The starting design is an antibody Fv modelled against a DUF6922 domain-containing protein from unclassified Candidatus Rokubacteria.

Target: MTPACYHALSVSLPATLHPLFWDCQPEDLDPEAHAPFILERVLEYGTLAGARWALGTYGPDRVAVFLRTRGTRTLSRKTLAFWTLLLGLEDEACFEKSSLDHSRRFWNY

Starting design: VH: QVQLVESGAEVKKPGSSVKVSCKASGGTISYYRISWVRQAPGRGLEWMGRFFIFLGFSNYAQNFPGRVTITADKSTSTVYMELRSLTSDDTAVYYCARDKRRNALKVWGQGTMVTVSS VL: AIRMTQSPSTLSASVGDRVTITCRASQTISSYLAWYQQKPGKAPKLLIYDTSNLESGVPSRFSGSGSGTEFTLTISSLQPDDFATYYCQQSTGTSYITFGQGTRLEIK

Backbone model:
Amino acid sequence: MTPACYHALSVSLPATLHPLFWDCQPEDLDPEAHAPFILERVLEYGTLAGARWALGTYGPDRVAVFLRTRGTRTLSRKTLAFWTLLLGLEDEACFEKSSLDHSRRFWNY
Amino acid sequence: QVQLVESGAEVKKPGSSVKVSCKASGGTISYYRISWVRQAPGRGLEWMGRFFIFLGFSNYAQNFPGRVTITADKSTSTVYMELRSLTSDDTAVYYCARDKRRNALKVWGQGTMVTVSS
Amino acid sequence: AIRMTQSPSTLSASVGDRVTITCRASQTISSYLAWYQQKPGKAPKLLIYDTSNLESGVPSRFSGSGSGTEFTLTISSLQPDDFATYYCQQSTGTSYITFGQGTRLEIK
């Protein structure tokens, strides 16, 4: 049995975001355990209010890590360009067109 | 080329607040990130916070708990920094700066001297 | 919060000297480290970003290096215009910025 730990991230997923999770029970989502999945949905399909929730919950640093990793594979190019510009990441090599094309080669164009 | 022009020098009493403006010229600022940095006379640079203009989101340095508010007016391309509950330790030049290139501060305002008389 | 400590606090040097200023972080930080030059009465001027990238218009005698907790600014051949105060700045991630306390470079 794992000892009880105090986590900085103790919020639940707001009900206003539940429609973004059409393929699961949103009540079962844990913002800490399911962070990459929640970020993918909120940043791609969410409103600006949802994006502010994500930034407040995870902080800009965790969102940036997501963008550099899973985000390069799973977000649309328009969404990725938008978020990298807003967070000051647009000059990073992993977001260049050639790097993005290489990152996605196994999953189509 | 975007320039940042700050409001004029201010003299304040302890316990009051100051609100410094930073007006951007030469382009659309909606996607800018603006930092505020202060420098006490003869001292080093101290980052106060950052405002993500489009998102309306702010990060504040931990050493100003509850005392700093950064806001913007997109229609006038102006960012504001308000520092509350002033003491003489807050006497400093206050700079605005645009974050760019891996959060480096490339474009700086000319600085606003705020003097707090104890 | 991450503390950045510069050494030396004051450095006396002559024109033509090679000088090195060190910035140490209280914990491992990313490559998002910048160097600034500041002259009296002026706003800081960006010299180097992302540890080693020279900002446009900055002379090539300036260079930066480092990783982890230790970063350096080097001026390969000091010029009269280079006497100023120098600051490092970290921004691990995108959230928070910390400056070093500064190094004053004086003419000997």

Every structure and change in binding here comes from computation, not measurement. Residues are numbered sequentially along each chain.

In CDR-H2, heavy Phe52, Phe54, Leu55 and Phe57 cover a leucine-rich helical surface of the target, while heavy Arg33 hydrogen-bonds to the target backbone nearby. In CDR-L3, light Thr94 and Ser95 hydrogen-bond to target Asp61. Heavy Arg102 and light Tyr32 meet the target loop at Glu92.

## Mutant 1

Problem: Light Thr92, in CDR-L3, grazes target Asp61. Does Thr92 to Ser do anything to predicted binding?

Solution: Not really, it is predicted to be neutral, and the incumbent stays. Serine grazes the same residue, suggesting that threonine's methyl group contributes little.

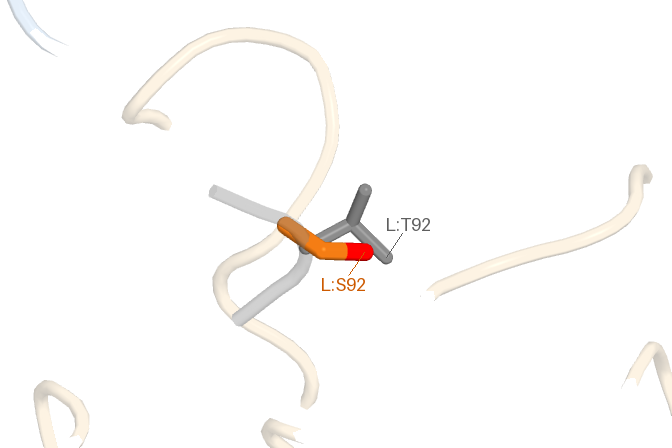
Light Thr92 to Ser, old side chain gray and new orange; target residues, blue in close-ups, are too distant to appear here. The close-ups each come from a single predicted structure, whose polar contacts are dashed; the text counts only contacts that most of the models share.

## Mutant 2

Problem: The edits are heavy Phe57 to Thr, heavy Asn59 to Met and light Gly93 to Arg. The phenylalanine rests on target Leu55 and Pro60, the asparagine skims target Pro60, and the glycine skims target Asp61. Would predicted binding be weaker or stronger?

Solution: Far weaker, the prediction says. No reliable pose emerges. Losing the aromatic packing may matter, but the edits cannot be separated.

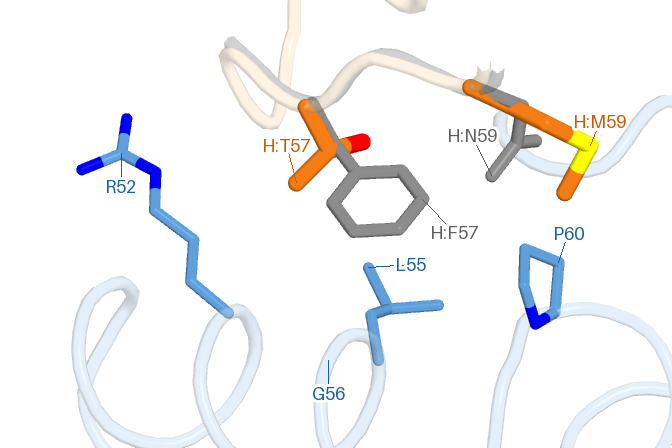
Heavy Phe57 to Thr and Asn59 to Met, overlaid on the earlier pose by target Leu55 and Pro60.

## Mutant 3

Problem: Heavy Tyr31 brushes target Leu85 and Leu86, heavy Arg33 hydrogen-bonds to their backbone, and heavy Phe52 lies against target Leu87. Do Tyr31 to Gln, Arg33 to Leu and Phe52 to Ile make the modelled binder stickier?

Solution: No, it is predicted to be much less sticky. Its placement becomes uncertain. A leucine side chain cannot donate arginine's hydrogen bonds, one possible cause among several.

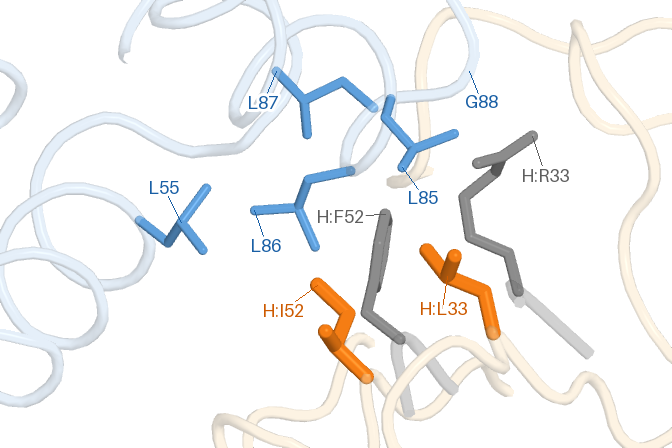
Heavy Arg33 to Leu and Phe52 to Ile, with target Leu85, Leu86 and Leu87.

## Mutant 4

Problem: Heavy Arg102 hydrogen-bonds to the backbone of target Asp91 and leans on target Glu92. Light Thr94 hydrogen-bonds to target Pro60 and Asp61. Do Arg102 to Asn and Thr94 to Trp affect predicted binding?

Solution: Yes, they weaken computed binding greatly. No dependable pose remains. Asparagine may be too short or tryptophan too bulky.

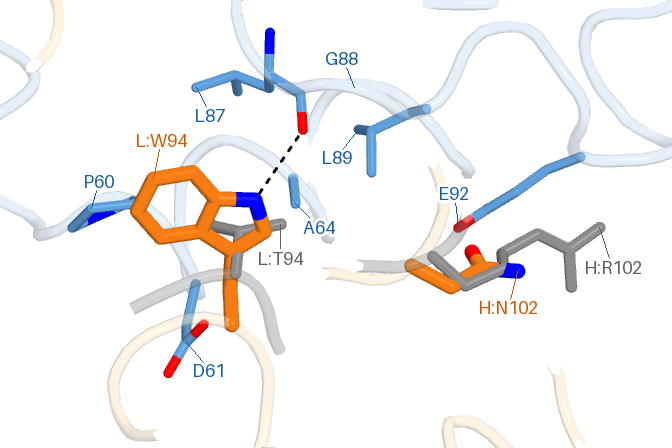
Light Thr94 to Trp and heavy Arg102 to Asn, with target Pro60, Asp61 and Glu92.

## Mutant 5

Problem: The edits are heavy Phe52 to Leu, heavy Leu55 to His and light Thr94 to Arg. On the target, the phenylalanine touches Leu87, the leucine nestles against Leu55, Trp83 and Leu86, and the threonine bonds to Pro60 and Asp61. Is weaker or stronger binding expected?

Solution: Much weaker binding is expected. The Fv cannot be placed with confidence. Polar histidine may suit the oily patch poorly, though either other edit could be responsible.

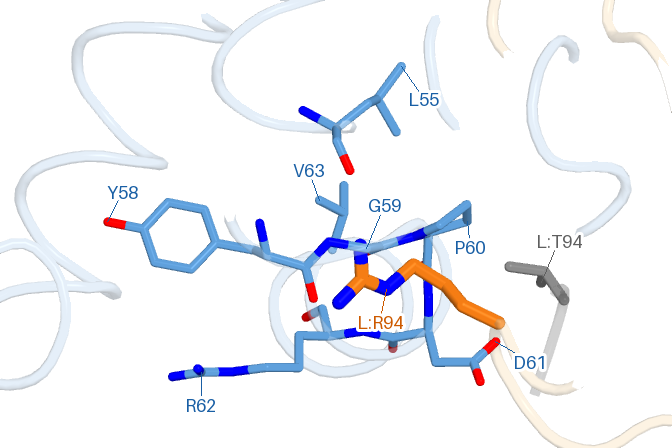
Light Thr94 to Arg, overlaid on the earlier pose near target Pro60, Asp61 and Arg62.

## Mutant 6

Problem: Heavy Phe52 sits against target Leu87. Does Phe52 to Met make the modelled binder stickier?

Solution: No, it is predicted to be about equally sticky, so the incumbent stays. Methionine keeps the contact, probably because it too is large and nonpolar. Among other shifts, heavy Arg101 gains a salt bridge to target Asp91 and heavy Arg33 loses its packing against target Leu87.

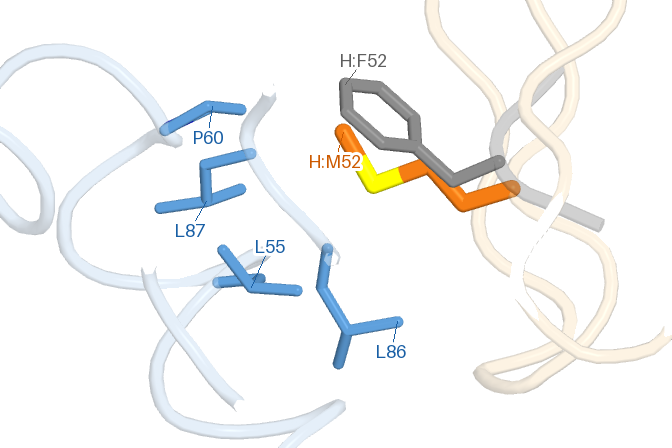
Heavy Phe52 to Met, with target Pro60, Leu86 and Leu87.

## Mutant 7

Problem: Heavy Gly56 just reaches target Arg52, and light Gly93 just reaches target Asp61. Do Gly56 to Asp and Gly93 to Glu change predicted binding at all?

Solution: Yes, they are predicted to strengthen it, and both enter the incumbent. Heavy Asp56 hydrogen-bonds through its backbone to target Arg52, and light Glu93 forms a salt bridge with target Arg68. Heavy Arg101 also pairs with target Asp91, and heavy Phe57 meets target Gly56. Acids plausibly suit the nearby target arginines, but neither edit can be credited alone.

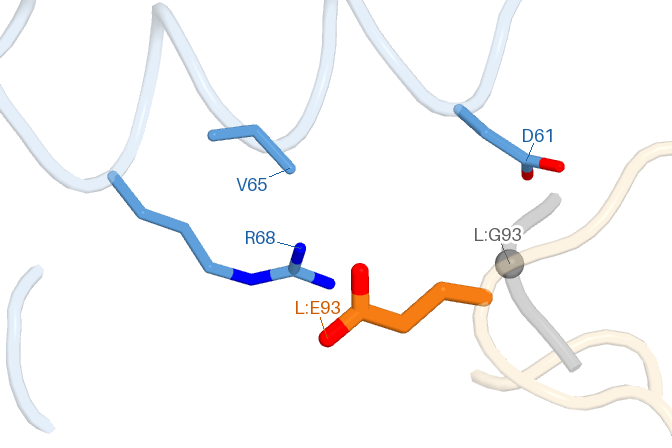
Light Gly93 to Glu, with target Asp61, Val65 and Arg68.

## Mutant 8

Problem: Heavy Phe52 still rests on target Leu87. Would Phe52 to Tyr be expected to bind more weakly than the incumbent, or more strongly?

Solution: More strongly, by prediction, and the edit is kept. Tyrosine touches target Pro60 as well as Leu87, and light Tyr32 regains packing against target Glu92. The slightly longer aromatic side chain seems to span a gap that phenylalanine and methionine do not.

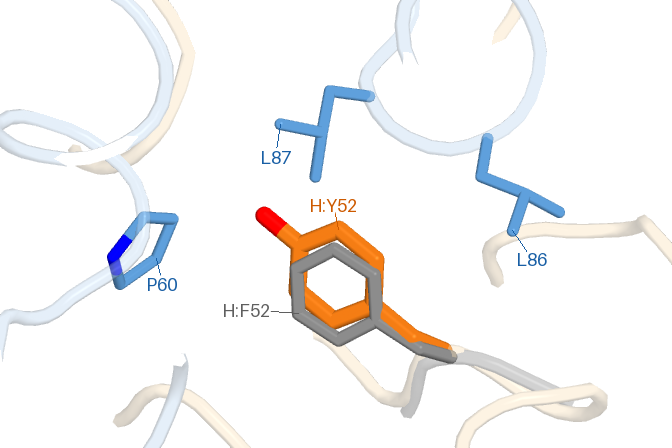
Heavy Phe52 to Tyr, with target Pro60, Leu86 and Leu87.

## Mutant 9

Problem: Heavy Tyr31 grazes target Leu86, heavy Arg33 bonds to the backbone of target Leu85 and Leu86, and light Thr92 grazes target Asp61. Do Tyr31 to Phe, Arg33 to Tyr and Thr92 to Asn make the modelled binder stickier?

Solution: No, it is computed to be far less sticky. No trustworthy pose results. Both mutants replacing heavy Arg33 fare badly, which suggests that its hydrogen bonds matter, although neither isolates it.

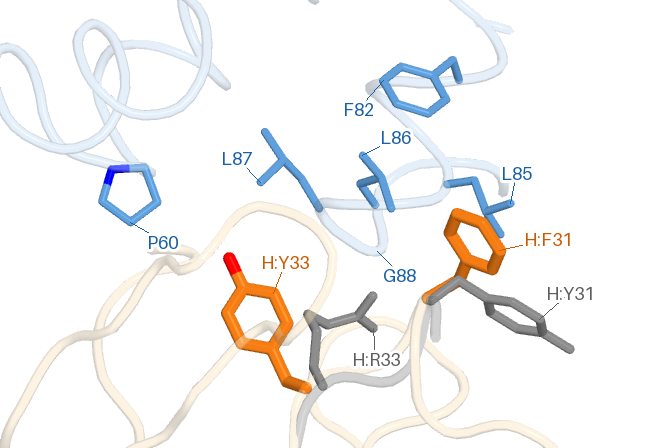
Heavy Arg33 to Tyr and Tyr31 to Phe, overlaid on the earlier pose by target Leu85, Leu86 and Leu87.

## Mutant 10

Problem: Light Ser95 hydrogen-bonds to target Asp61 through both backbone and side chain. Does Ser95 to Asn do anything to predicted binding?

Solution: Not really, the prediction is neutral, and serine stays. Asparagine keeps those bonds, adding packing and a bond to the aspartate's backbone, and light Thr94 regains a bond to the same residue. The extra bonds may merely replace ones to water.

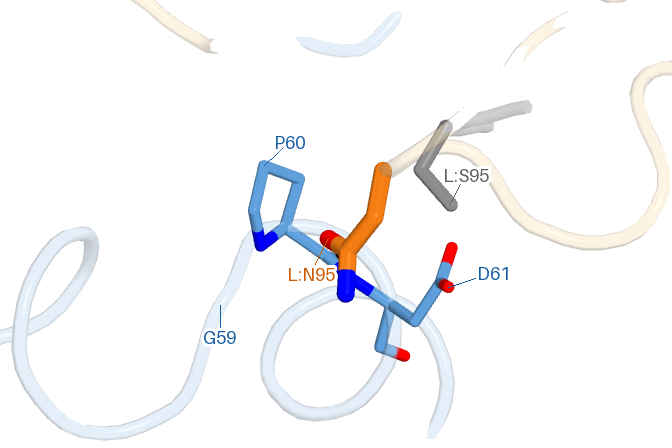
Light Ser95 to Asn, with target Gly59, Pro60 and Asp61.

## Mutant 11

Problem: In the incumbent, light Thr94 now lies against target Leu87 and Leu89. Would Thr94 to Leu give weaker or stronger predicted binding?

Solution: Stronger, as computed, making a new incumbent. Leucine keeps both contacts, reaches target Pro60 and hydrogen-bonds through its backbone to target Asp61. Heavy Arg33 also settles against target Leu87. A larger aliphatic side chain probably fills this nonpolar spot better.

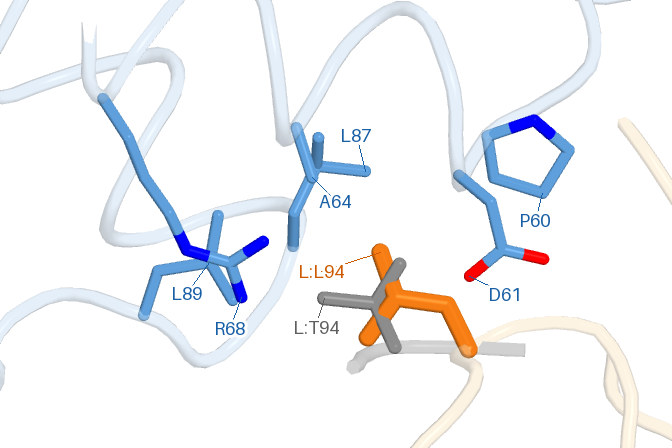
Light Thr94 to Leu, with target Pro60, Asp61, Leu87 and Leu89.

## Mutant 12

Problem: Heavy Arg101, in CDR-H3, lies against target Asp91 in a salt bridge. Does Arg101 to Lys make the modelled binder stickier?

Solution: No, predicted stickiness is about equal, and arginine stays. Lysine preserves the bridge while its packing moves to target Glu90, so either positive side chain appears to serve.

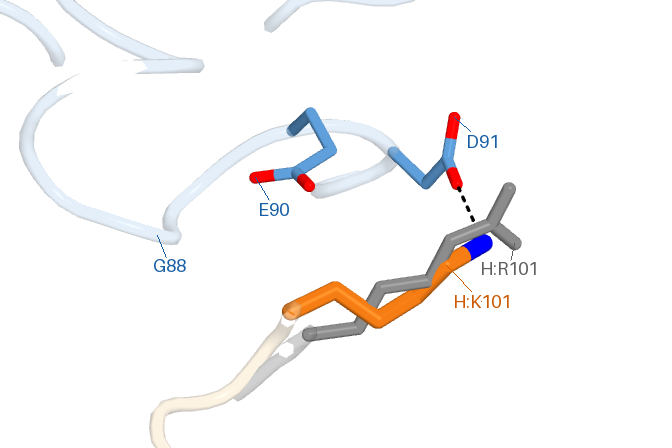
Heavy Arg101 to Lys, with target Gly88, Glu90 and Asp91.

## Mutant 13

Problem: Light Ser95, now beside light Leu94, still hydrogen-bonds to target Asp61. Does Ser95 to Asn alter predicted binding in this setting?

Solution: Not really, it again computes as neutral and is not kept. Asparagine retains the bonds and adds packing against the aspartate, apparently doing little that serine does not.

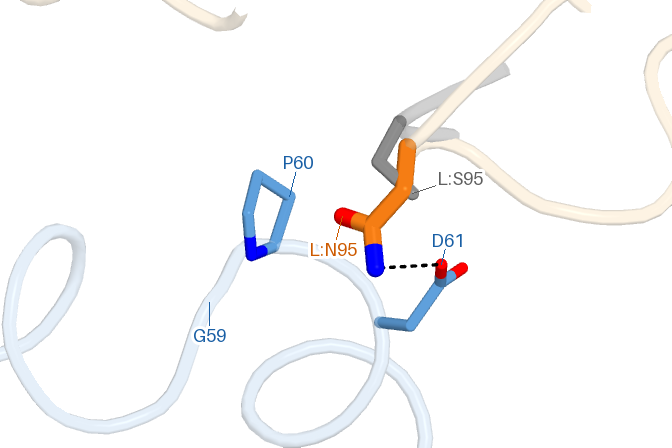
Light Ser95 to Asn, beside target Gly59, Pro60 and Asp61.

## Mutant 14

Problem: Heavy Phe54 covers target Leu48, Phe82 and Leu86, and heavy Arg101 pairs with target Asp91. Would Phe54 to Val with Arg101 to Lys give weaker or stronger predicted binding?

Solution: Probably neither; the predictions are roughly equal, and the incumbent stays. Valine touches only target Phe82, while lysine keeps the salt bridge. Heavy Tyr52, Leu55 and Phe57 gain packing against target Leu86, Ala51 and Arg52 respectively, which may compensate.

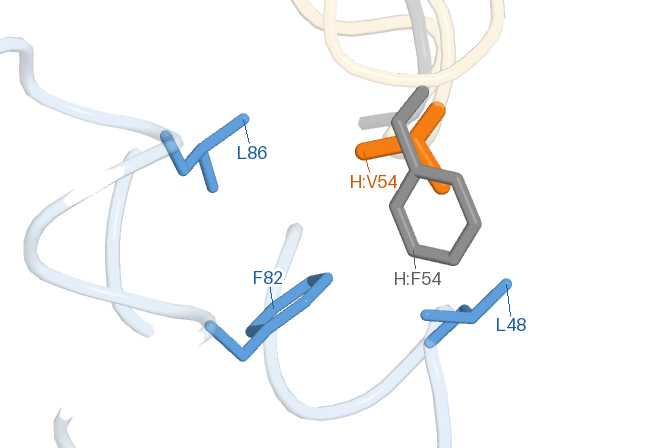
Heavy Phe54 to Val, with target Leu48, Phe82 and Leu86.

## Mutant 15

Problem: Heavy Ser58 and light Thr92 have no consistent target contact, while light Ser95 bonds to target Asp61. Do Ser58 to Gly, Thr92 to Phe and Ser95 to Asn make the modelled binder stickier?

Solution: Yes, it is predicted to be stickier, and all three are kept. The glycine makes no lasting contact, the phenylalanine grazes target Asp61, and the asparagine adds packing and a bond to that residue's backbone. Heavy Asn59 gains packing against target Pro60, while heavy Arg102 loses a backbone bond to target Gly88 and light Leu94 leaves target Leu87. Since the asparagine alone is neutral, the contacts do not clearly explain the gain.

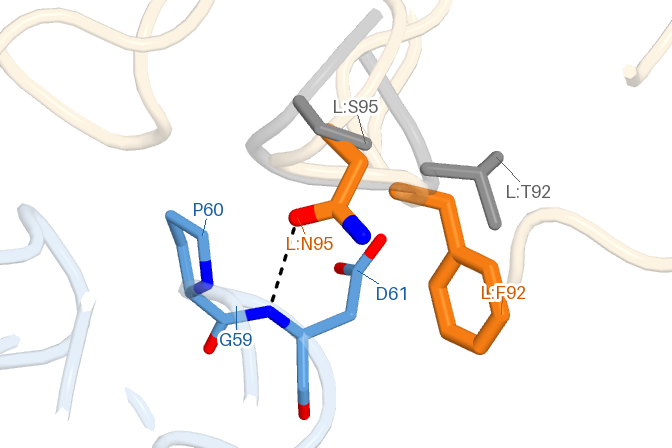
Light Ser95 to Asn and Thr92 to Phe, with target Gly59, Pro60 and Asp61.

## Mutant 16

Problem: Light Leu94 rests on target Pro60, its backbone bonded to target Asp61. Does Leu94 to Gly do anything to predicted binding?

Solution: Yes, it weakens computed binding sharply, so leucine stays. Glycine hardly reaches either residue. Heavy Phe57 and Asn59 lose target Pro60, and heavy Asn103 loses its bond to the backbone of target Leu87, though heavy Arg102 gains a salt bridge to target Glu92. The leucine seems to support packing beyond its own.

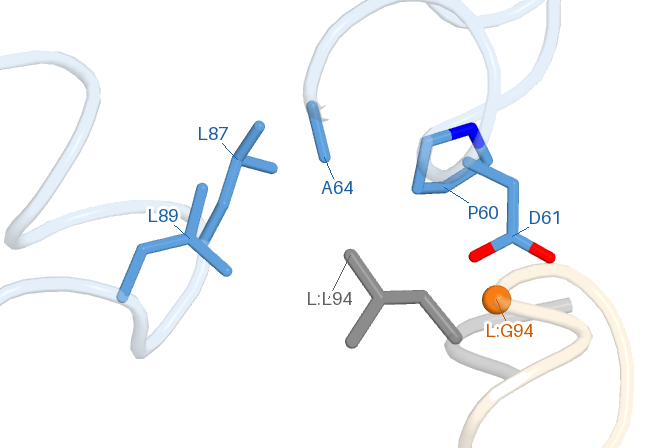
Light Leu94 to Gly, with target Pro60, Asp61 and Leu87.

## Mutant 17

Problem: Light Leu94 has the same contacts with target Pro60 and Asp61. Would Leu94 to Asn be expected to bind more weakly or more strongly?

Solution: More weakly, by prediction, and the incumbent stays. Asparagine lies against both residues and keeps the backbone bond, but heavy Asn103 again loses its bond to target Leu87. The loss is smaller than with glycine, suggesting that both bulk and nonpolar character count.

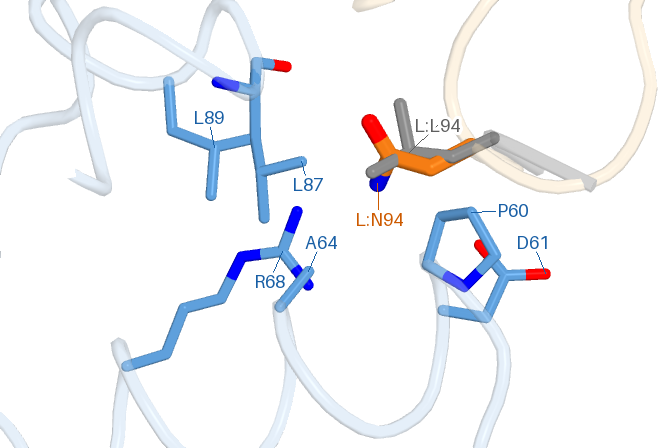
Light Leu94 to Asn, with target Pro60, Asp61 and Leu87.

## What the target wants

The best design is mutant 15: VH: QVQLVESGAEVKKPGSSVKVSCKASGGTISYYRISWVRQAPGRGLEWMGRFYIFLDFGNYAQNFPGRVTITADKSTSTVYMELRSLTSDDTAVYYCARDKRRNALKVWGQGTMVTVSS VL: AIRMTQSPSTLSASVGDRVTITCRASQTISSYLAWYQQKPGKAPKLLIYDTSNLESGVPSRFSGSGSGTEFTLTISSLQPDDFATYYCQQSFELNYITFGQGTRLEIK

It carries heavy Phe52 to Tyr, Gly56 to Asp and Ser58 to Gly, with light Thr92 to Phe, Gly93 to Glu, Thr94 to Leu and Ser95 to Asn. It is predicted to bind far better than the start, with a confidently modelled interface.

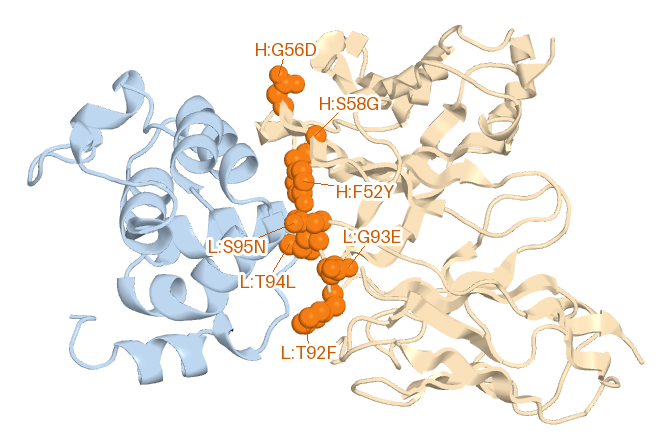
The final complex, target pale blue and binder pale orange, with side chains that differ from the start as orange spheres.

The predictions favor a nonpolar core over target Leu55, Pro60, Trp83, Leu86 and Leu87, supplied by heavy Tyr52, Leu55 and Phe57 and light Leu94. Single edits give the clearest support to tyrosine at heavy 52 and leucine at light 94, whereas heavy 54 appears to tolerate a smaller nonpolar residue.

Around that core, they favor hydrogen bonds to the target backbone from heavy Arg33 and Asn103, a positive side chain at heavy 101 for target Asp91, and serine or asparagine at light 95 for target Asp61. Heavy Arg102 and light Tyr32 cover target Glu92. Acids at heavy 56 and light 93 help as a pair, but the reason is uncertain: light Glu93 ends up near the like-charged target Asp61, without its earlier salt bridge.

The predictions disfavor glycine or asparagine at light 94, and combined edits that replace heavy Arg33, Leu55, Phe57 or Arg102, although the blame within those combinations remains unresolved.